Engineer: Which surface of the target does this binder cover?

Analyst: It covers an exposed strand edge and the neighbouring helices of pyrroline-5-carboxylate reductase from Rhizobiaceae. All structures and outcomes here are computed, so every verdict on binding is a prediction from a modelled interface.

Engineer: The target sequence is: MVPKLKFRKGQKVVSVIAATDRPTLLGWIGEEVELTQAIPLPFVAEREGVTAIHPPNRAVAAIFAALGTAVECETREEHDLLAVGSALMATYLGILDRTTAWFAEKGLHRDKARAYIAPLFASLAQRAVRDEGTPLEELAREFSTKGGLNEQVLTDFDRGGGHRALTDALESVLLRVRGDDR

The starting minibinder, 67 residues long, is: SNRYLIMVLEEDSTIVAYENKNGEDKIRTFVYSDGILIDEDGDEVELNGASDMKEVAGEILRQVLLQ

Computed backbone of the complex, before any changes:
């Protein structure tokens, strides 16, 4: 109930709401406050969350650093793009689900398939974080020997429209995040 | 539907608001004083190792997000 809280000019206010219209938030507040918007992920529960905030704010960044990592966005555009990035969690888990379902169809028990695939993807993610100076396309080539199975799967996935489907989905969400789908 | 959380950073209080489930708001109020965190009902809230105001604000957010 907002009436118990009196907003005052210059007060520090944090909104932890994804894809929130800033004018709508300011209308609720009704005062000229120092508003910071944040996109926390569920992993803040384990204090391992990356959180994008906008505009930059040292006090707010310190709050989210206590929950993992804070990324200060200088522009609304940067923050909106990272909000789109935060929408990929179900897509990633869906790839694992579809892969384990395929294994099950081929006769490999789902639990065993998951016990293999999930750690594989976790190791790749850790490598991508650890090797921050290595372009991701170069890192992908490191696992993709010429004429090998990794190269074949990647090529077939791309030819089947997988990369285009991903970017189309991201573009569609970006329109929604920016409010351009009205 | 969307989930909305608003937190106000005061020297001695933080407010977290939910706006999600069918447009129903839930507003929580927390006061941190003398190493103790008290909610709007006067109940002590576990700090889980938080020991300054930024860590306390983070812990409140973490607990709210777990709900």

How do they fit together?

Analyst: The binder's first strand pairs with the target's, its L5, M7 and L9 making backbone hydrogen bonds to target V16, V14 and K12. The binder's helix lies against a largely nonpolar patch that includes target A45, I63, F64 and L67.

Engineer: Suppose someone swapped in Y4E, G58L and R62P. Would that be a predicted upgrade for binding?

Analyst: No, a large downgrade, with no reliable bound pose. Binder Y4 originally rests on target W28. In the helix, G58 grazes target I63 and L67, while R62 lies against target V44, A45 and L67 and hydrogen-bonds to the A45 backbone. Proline could disrupt the helix, leucine could crowd the interface, and glutamate gives up an aromatic contact, but their effects can't be separated.

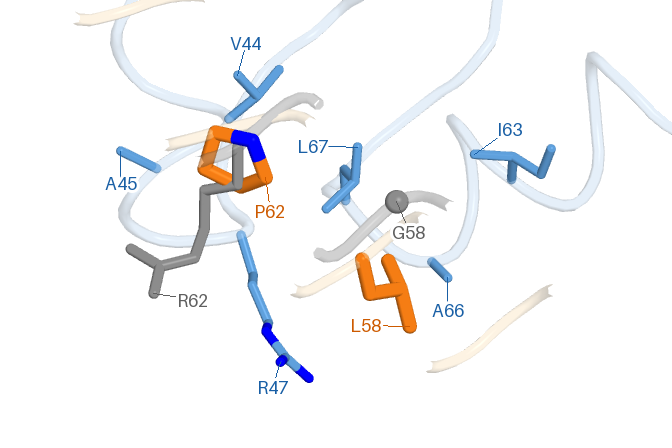
Binder R62P and G58L near target V44, A45, R47, I63, A66 and L67, with old side chains gray, new ones orange and target residues blue. Only one of the repeated predictions is pictured each time, with dashes for its possible hydrogen bonds; the description keeps to bonds found in a majority of the models.

Engineer: Is the predicted effect of M7L on affinity positive, negative, or null?

Analyst: Positive, and this mutant becomes the running best. Either residue at this strand position makes the same backbone hydrogen bond to target V14. Leucine is less flexible and may sit more neatly, but the contacts don't explain the gain.

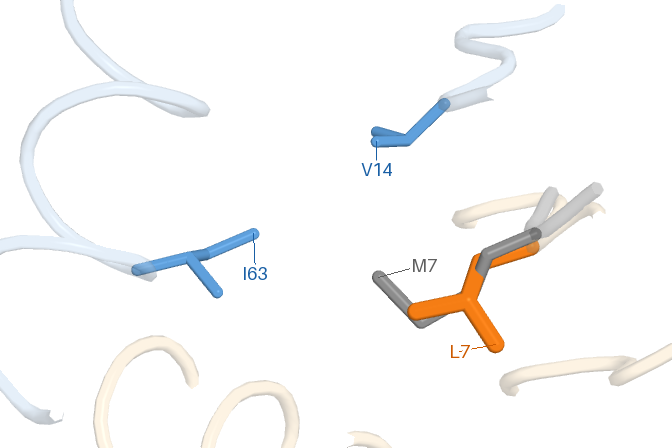
Binder M7L beside target V14 and I63.

Engineer: Is E10D with R62Q a neutral change as far as modelled binding goes?

Analyst: No, it's severely detrimental, and the pose becomes uncertain. Binder E10 forms a salt bridge with target R8 and a hydrogen bond to target Q11, which the shorter aspartate may struggle to reach. Glutamine at 62 removes a positive charge near target R47, but may not reproduce arginine's long reach to target A45 and L67. Either mutation could be responsible.

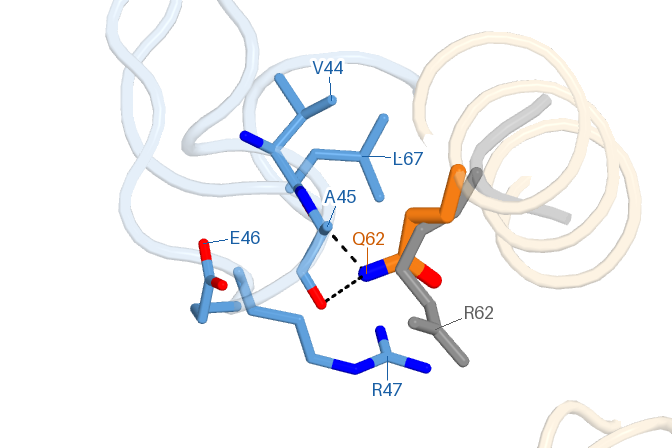
Binder R62Q with target V44, A45, E46, R47 and L67.

Engineer: Would Y4K with G58A leave the binder binding the target any differently from the running best?

Analyst: Yes, more strongly in the prediction, and both are carried forward. In the M7L design, binder Y4 touches target M1 and I17, whereas lysine lies against target I17 and W28, plausibly using its hydrocarbon stem. In the helix, alanine turns glycine's glancing contact with target I63 and L67 into real packing, and it generally favors helices too. Binder N48 loses its backbone hydrogen bond to target R47. The gain belongs to the pair.

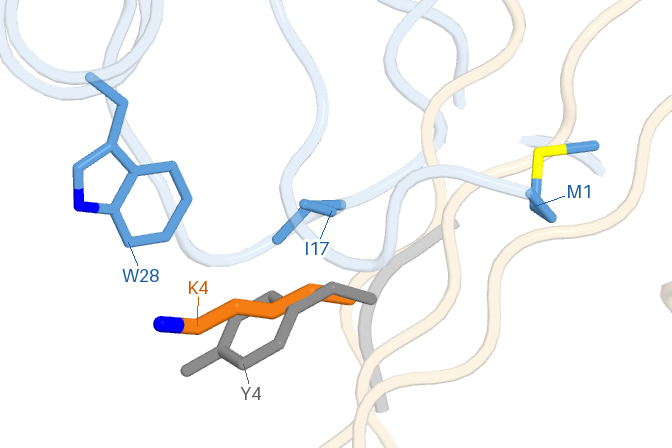
Binder Y4K with target M1, I17 and W28.

Engineer: Suppose someone swapped in L61R. Is an upgrade expected?

Analyst: No, a steep downgrade, leaving no trustworthy pose. Binder L61 nestles against target F64 and L67. Arginine would bring a charge into that greasy patch, and the cost of taking it out of water is the likely problem.

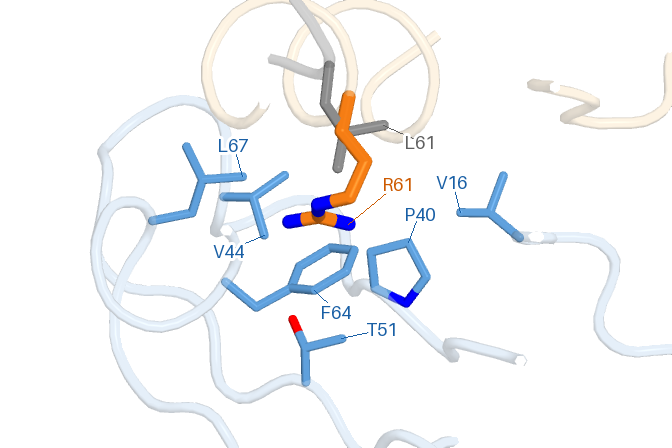
Binder L61R, laid onto the earlier design's pose, among target V16, P40, V44, T51, F64 and L67.

Engineer: Is the computed effect of L5H with N48D positive, negative, or null?

Analyst: Strongly negative. Yet histidine keeps leucine's backbone hydrogen bond and packing with target V16, and binder loop residue 48 only brushes target R47 in either form. A polar ring may suit the valine poorly, but the contacts reveal no cause, and neither mutation can be singled out.

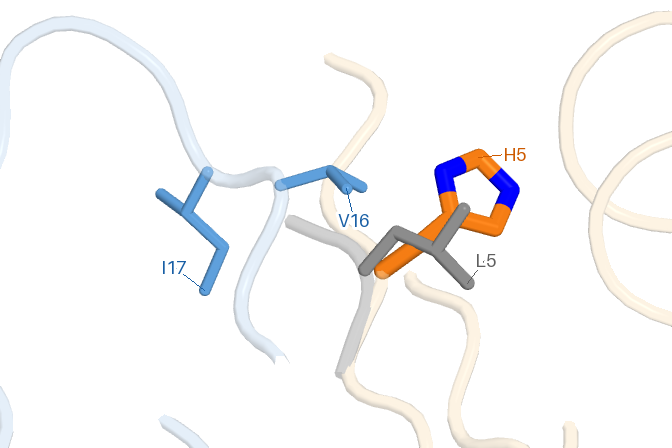
Binder L5H next to target V16 and I17.

Engineer: Is L5F with A58G neutral for predicted binding?

Analyst: No, it's very detrimental. Phenylalanine also retains the hydrogen bond and packing with target V16. Glycine gives up alanine's snug contact with target I63 and L67, although binder N48 regains its bond to target R47. The missing methyl may contribute, and so may the ring: both mutants with a ring at binder position 5 fare badly, though each carries another mutation.

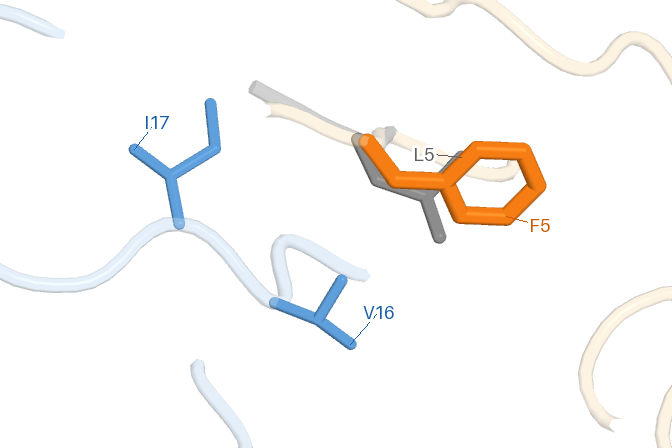
Binder L5F next to target V16 and I17.

Engineer: Would L7M leave the binder binding any differently from the running best?

Analyst: No, essentially no differently in the prediction, so leucine stays. The backbone hydrogen bond to target V14 persists. Since this reverses M7L at no clear cost, leucine's earlier advantage may be modest or depend on the surrounding sequence.

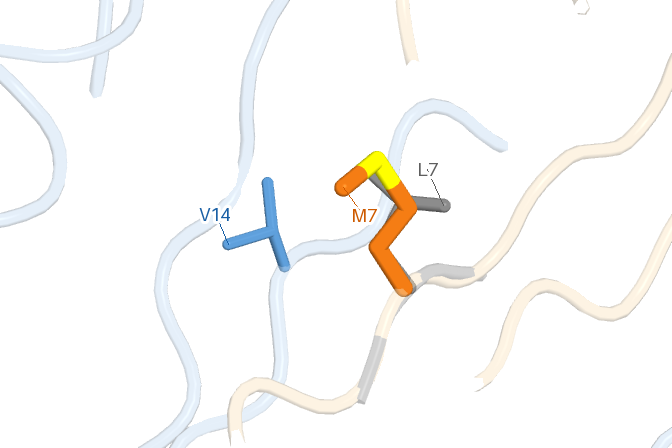
Binder L7M beside target V14.

Engineer: Suppose someone swapped in L65Q. Would the prediction be an upgrade?

Analyst: No, a downgrade. Binder L65, near the end of the helix, leans on target P40, whereas glutamine finds no lasting contact. Proline's ring offers a nonpolar surface that presumably suits leucine better than an amide.

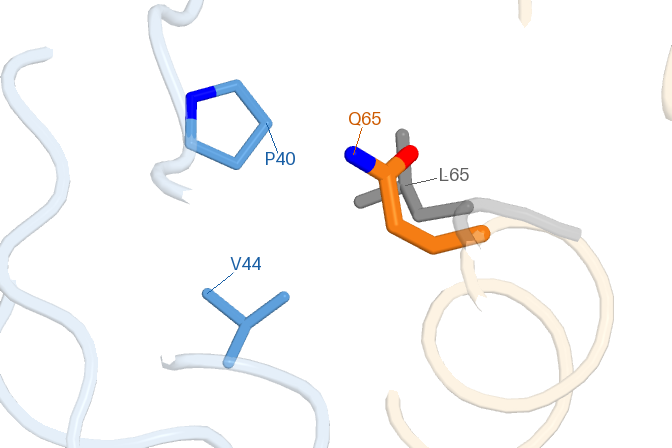
Binder L65Q with target P40 and V44.

Engineer: Is the expected effect of E10Q, E46D and L66M together positive, negative, or null?

Analyst: Null, so the running best stands. Binder Q10 loses the salt bridge to target R8 and only skims target Q11. Binder loop residue 46 has no steady contact either way, and M66 covers target A45 as leucine does. Elsewhere, binder V8 gains target V13, while binder V16 picks up a contact with target L5 and binder I27 loses one. The salt bridge from position 10 seems dispensable, unless other changes offset its loss.

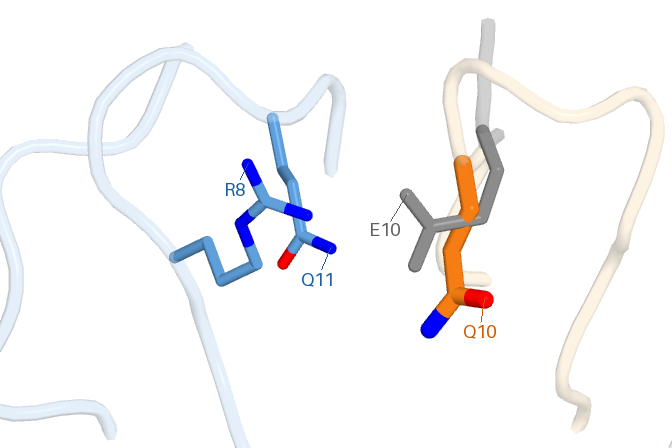
Binder E10Q with target R8 and Q11.

Engineer: Is D25E a neutral change for modelled binding?

Analyst: Yes, neutral, and it isn't kept. Binder D25, in the third strand, makes no persistent contact, and the longer glutamate just reaches target K4. Opposite charges meeting so lightly, probably surrounded by water, may add little.

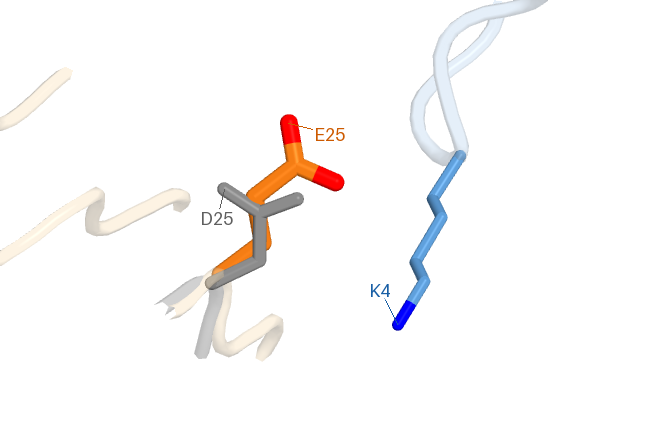
Binder D25E near target K4.

Engineer: Would A58I change binding compared with the running best?

Analyst: Yes, it's predicted to bind far more weakly, with no convincing pose. Binder A58 already fits against target I63 and L67, so branched isoleucine probably overfills the space. That would also fit the poor result of the mutant containing G58L. Nonpolar character alone seems insufficient here without the right size.

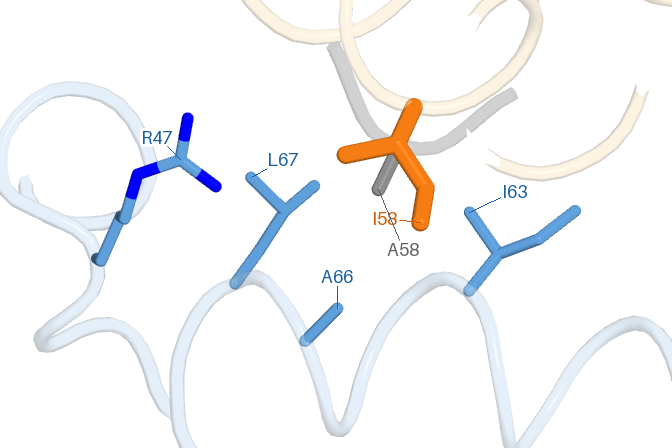
Binder A58I with target R47, I63, A66 and L67.

Engineer: Suppose someone swapped in E59Y. Would that be a computed upgrade?

Analyst: No, a major downgrade, and the model can't place the binder with confidence. Binder E59 forms a salt bridge from the helix to target R47. Tyrosine removes that charge and adds bulk. The glutamate may also ease the repulsion between target R47 and nearby binder R62.

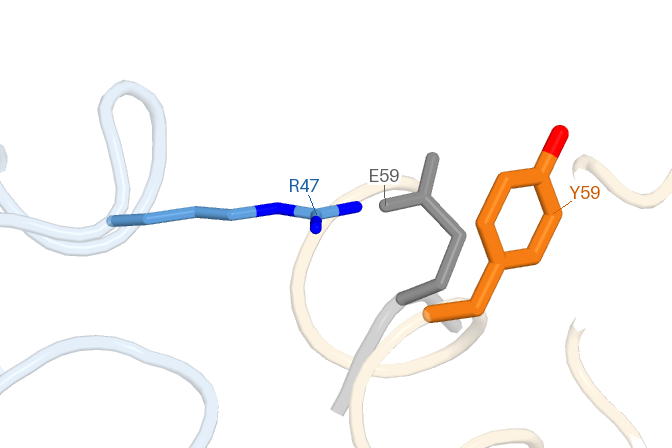
Binder E59Y near target R47.

Engineer: Is the predicted effect of I6Y with I27F positive, negative, or null?

Analyst: Negative, by a wide margin. Binder I6 sits on target S15 and I17, while tyrosine shifts to target V13, S15 and L25. Binder I27 rests on target K4 and L5, while phenylalanine only grazes target V2 and P3. Binder K4 also loses target I17. The larger rings may disturb the fit of the binder's sheet, though their shares are unknown.

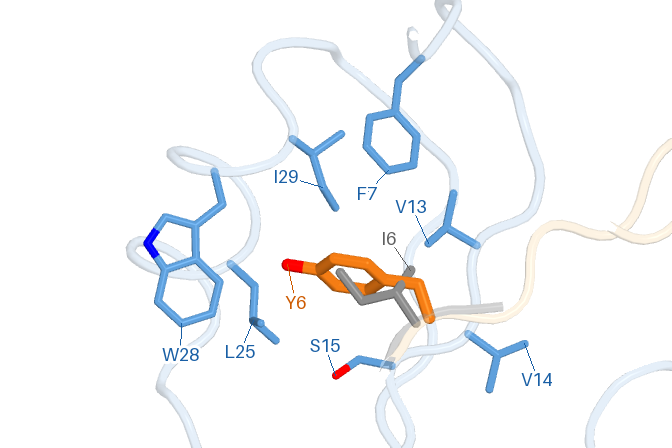
Binder I6Y with target F7, V13, V14, S15, L25, W28 and I29.

Engineer: Is the combination of E10Q, K54L and L66M neutral in the prediction?

Analyst: No, it's beneficial, and all three are kept. Binder K54 touches target A62, whereas leucine settles onto target A59 and I63, extending the helix's nonpolar face. Binder Q10 gives up the salt bridge and brushes target K6 and Q11, and M66 stays on target A45. Binder V8 gains target V13, and binder Y18 gains target V2. Because E10Q and L66M were neutral alongside E46D, K54L is the likeliest source of the gain, although it never appears alone.

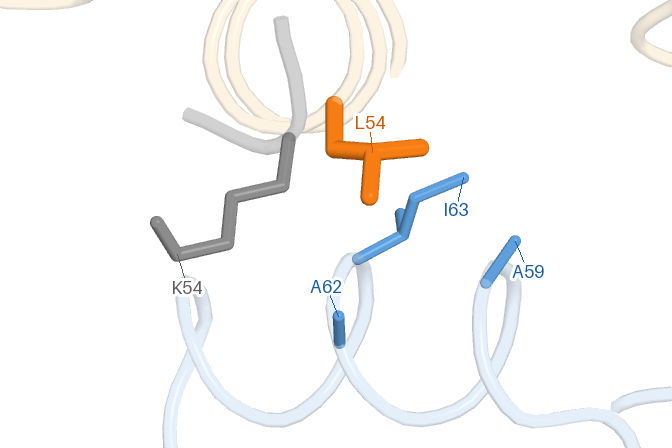
Binder K54L with target A59, A62 and I63.

Engineer: Which design comes out best overall?

Analyst: That last mutant, carrying Y4K, M7L, E10Q, K54L, G58A and L66M. It has a confidently modelled interface and is predicted to bind far better than the start. Binder E11 now supplies a salt bridge to target R8.

Its sequence is: SNRKLILVLQEDSTIVAYENKNGEDKIRTFVYSDGILIDEDGDEVELNGASDMLEVAAEILRQVLMQ

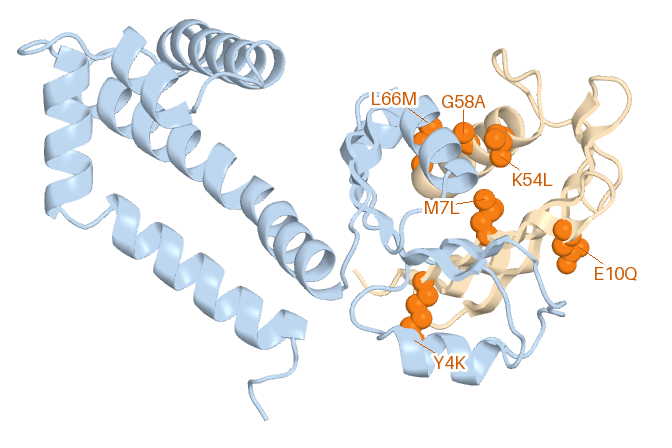
The final complex, with the target pale blue, the binder pale orange and side chains that differ from the start shown as orange spheres.

Engineer: So what does this target want from a binder?

Analyst: The predictions favor a strand whose positions 5, 7 and 9 pair with target V16, V14 and K12, beside a closely fitted nonpolar helix face. That face does best with leucine at binder 54 against target A59 and I63, a small alanine at 58 against target I63 and L67, leucine at 61 against target F64 and L67, and leucine at 65 on target P40. They also favor glutamate at binder 59 for target R47 and, less certainly, arginine at 62 reaching target A45.

Binder positions 7, 25 and 66 appear to accept conservative swaps, and 10 can do without its charge. The predictions argue against bulk at 58, charge at 61, tyrosine at 59 and a polar residue at 65. On evidence from combined mutations only, they also favor keeping aliphatic side chains at binder 5, 6 and 27 and avoiding rings there.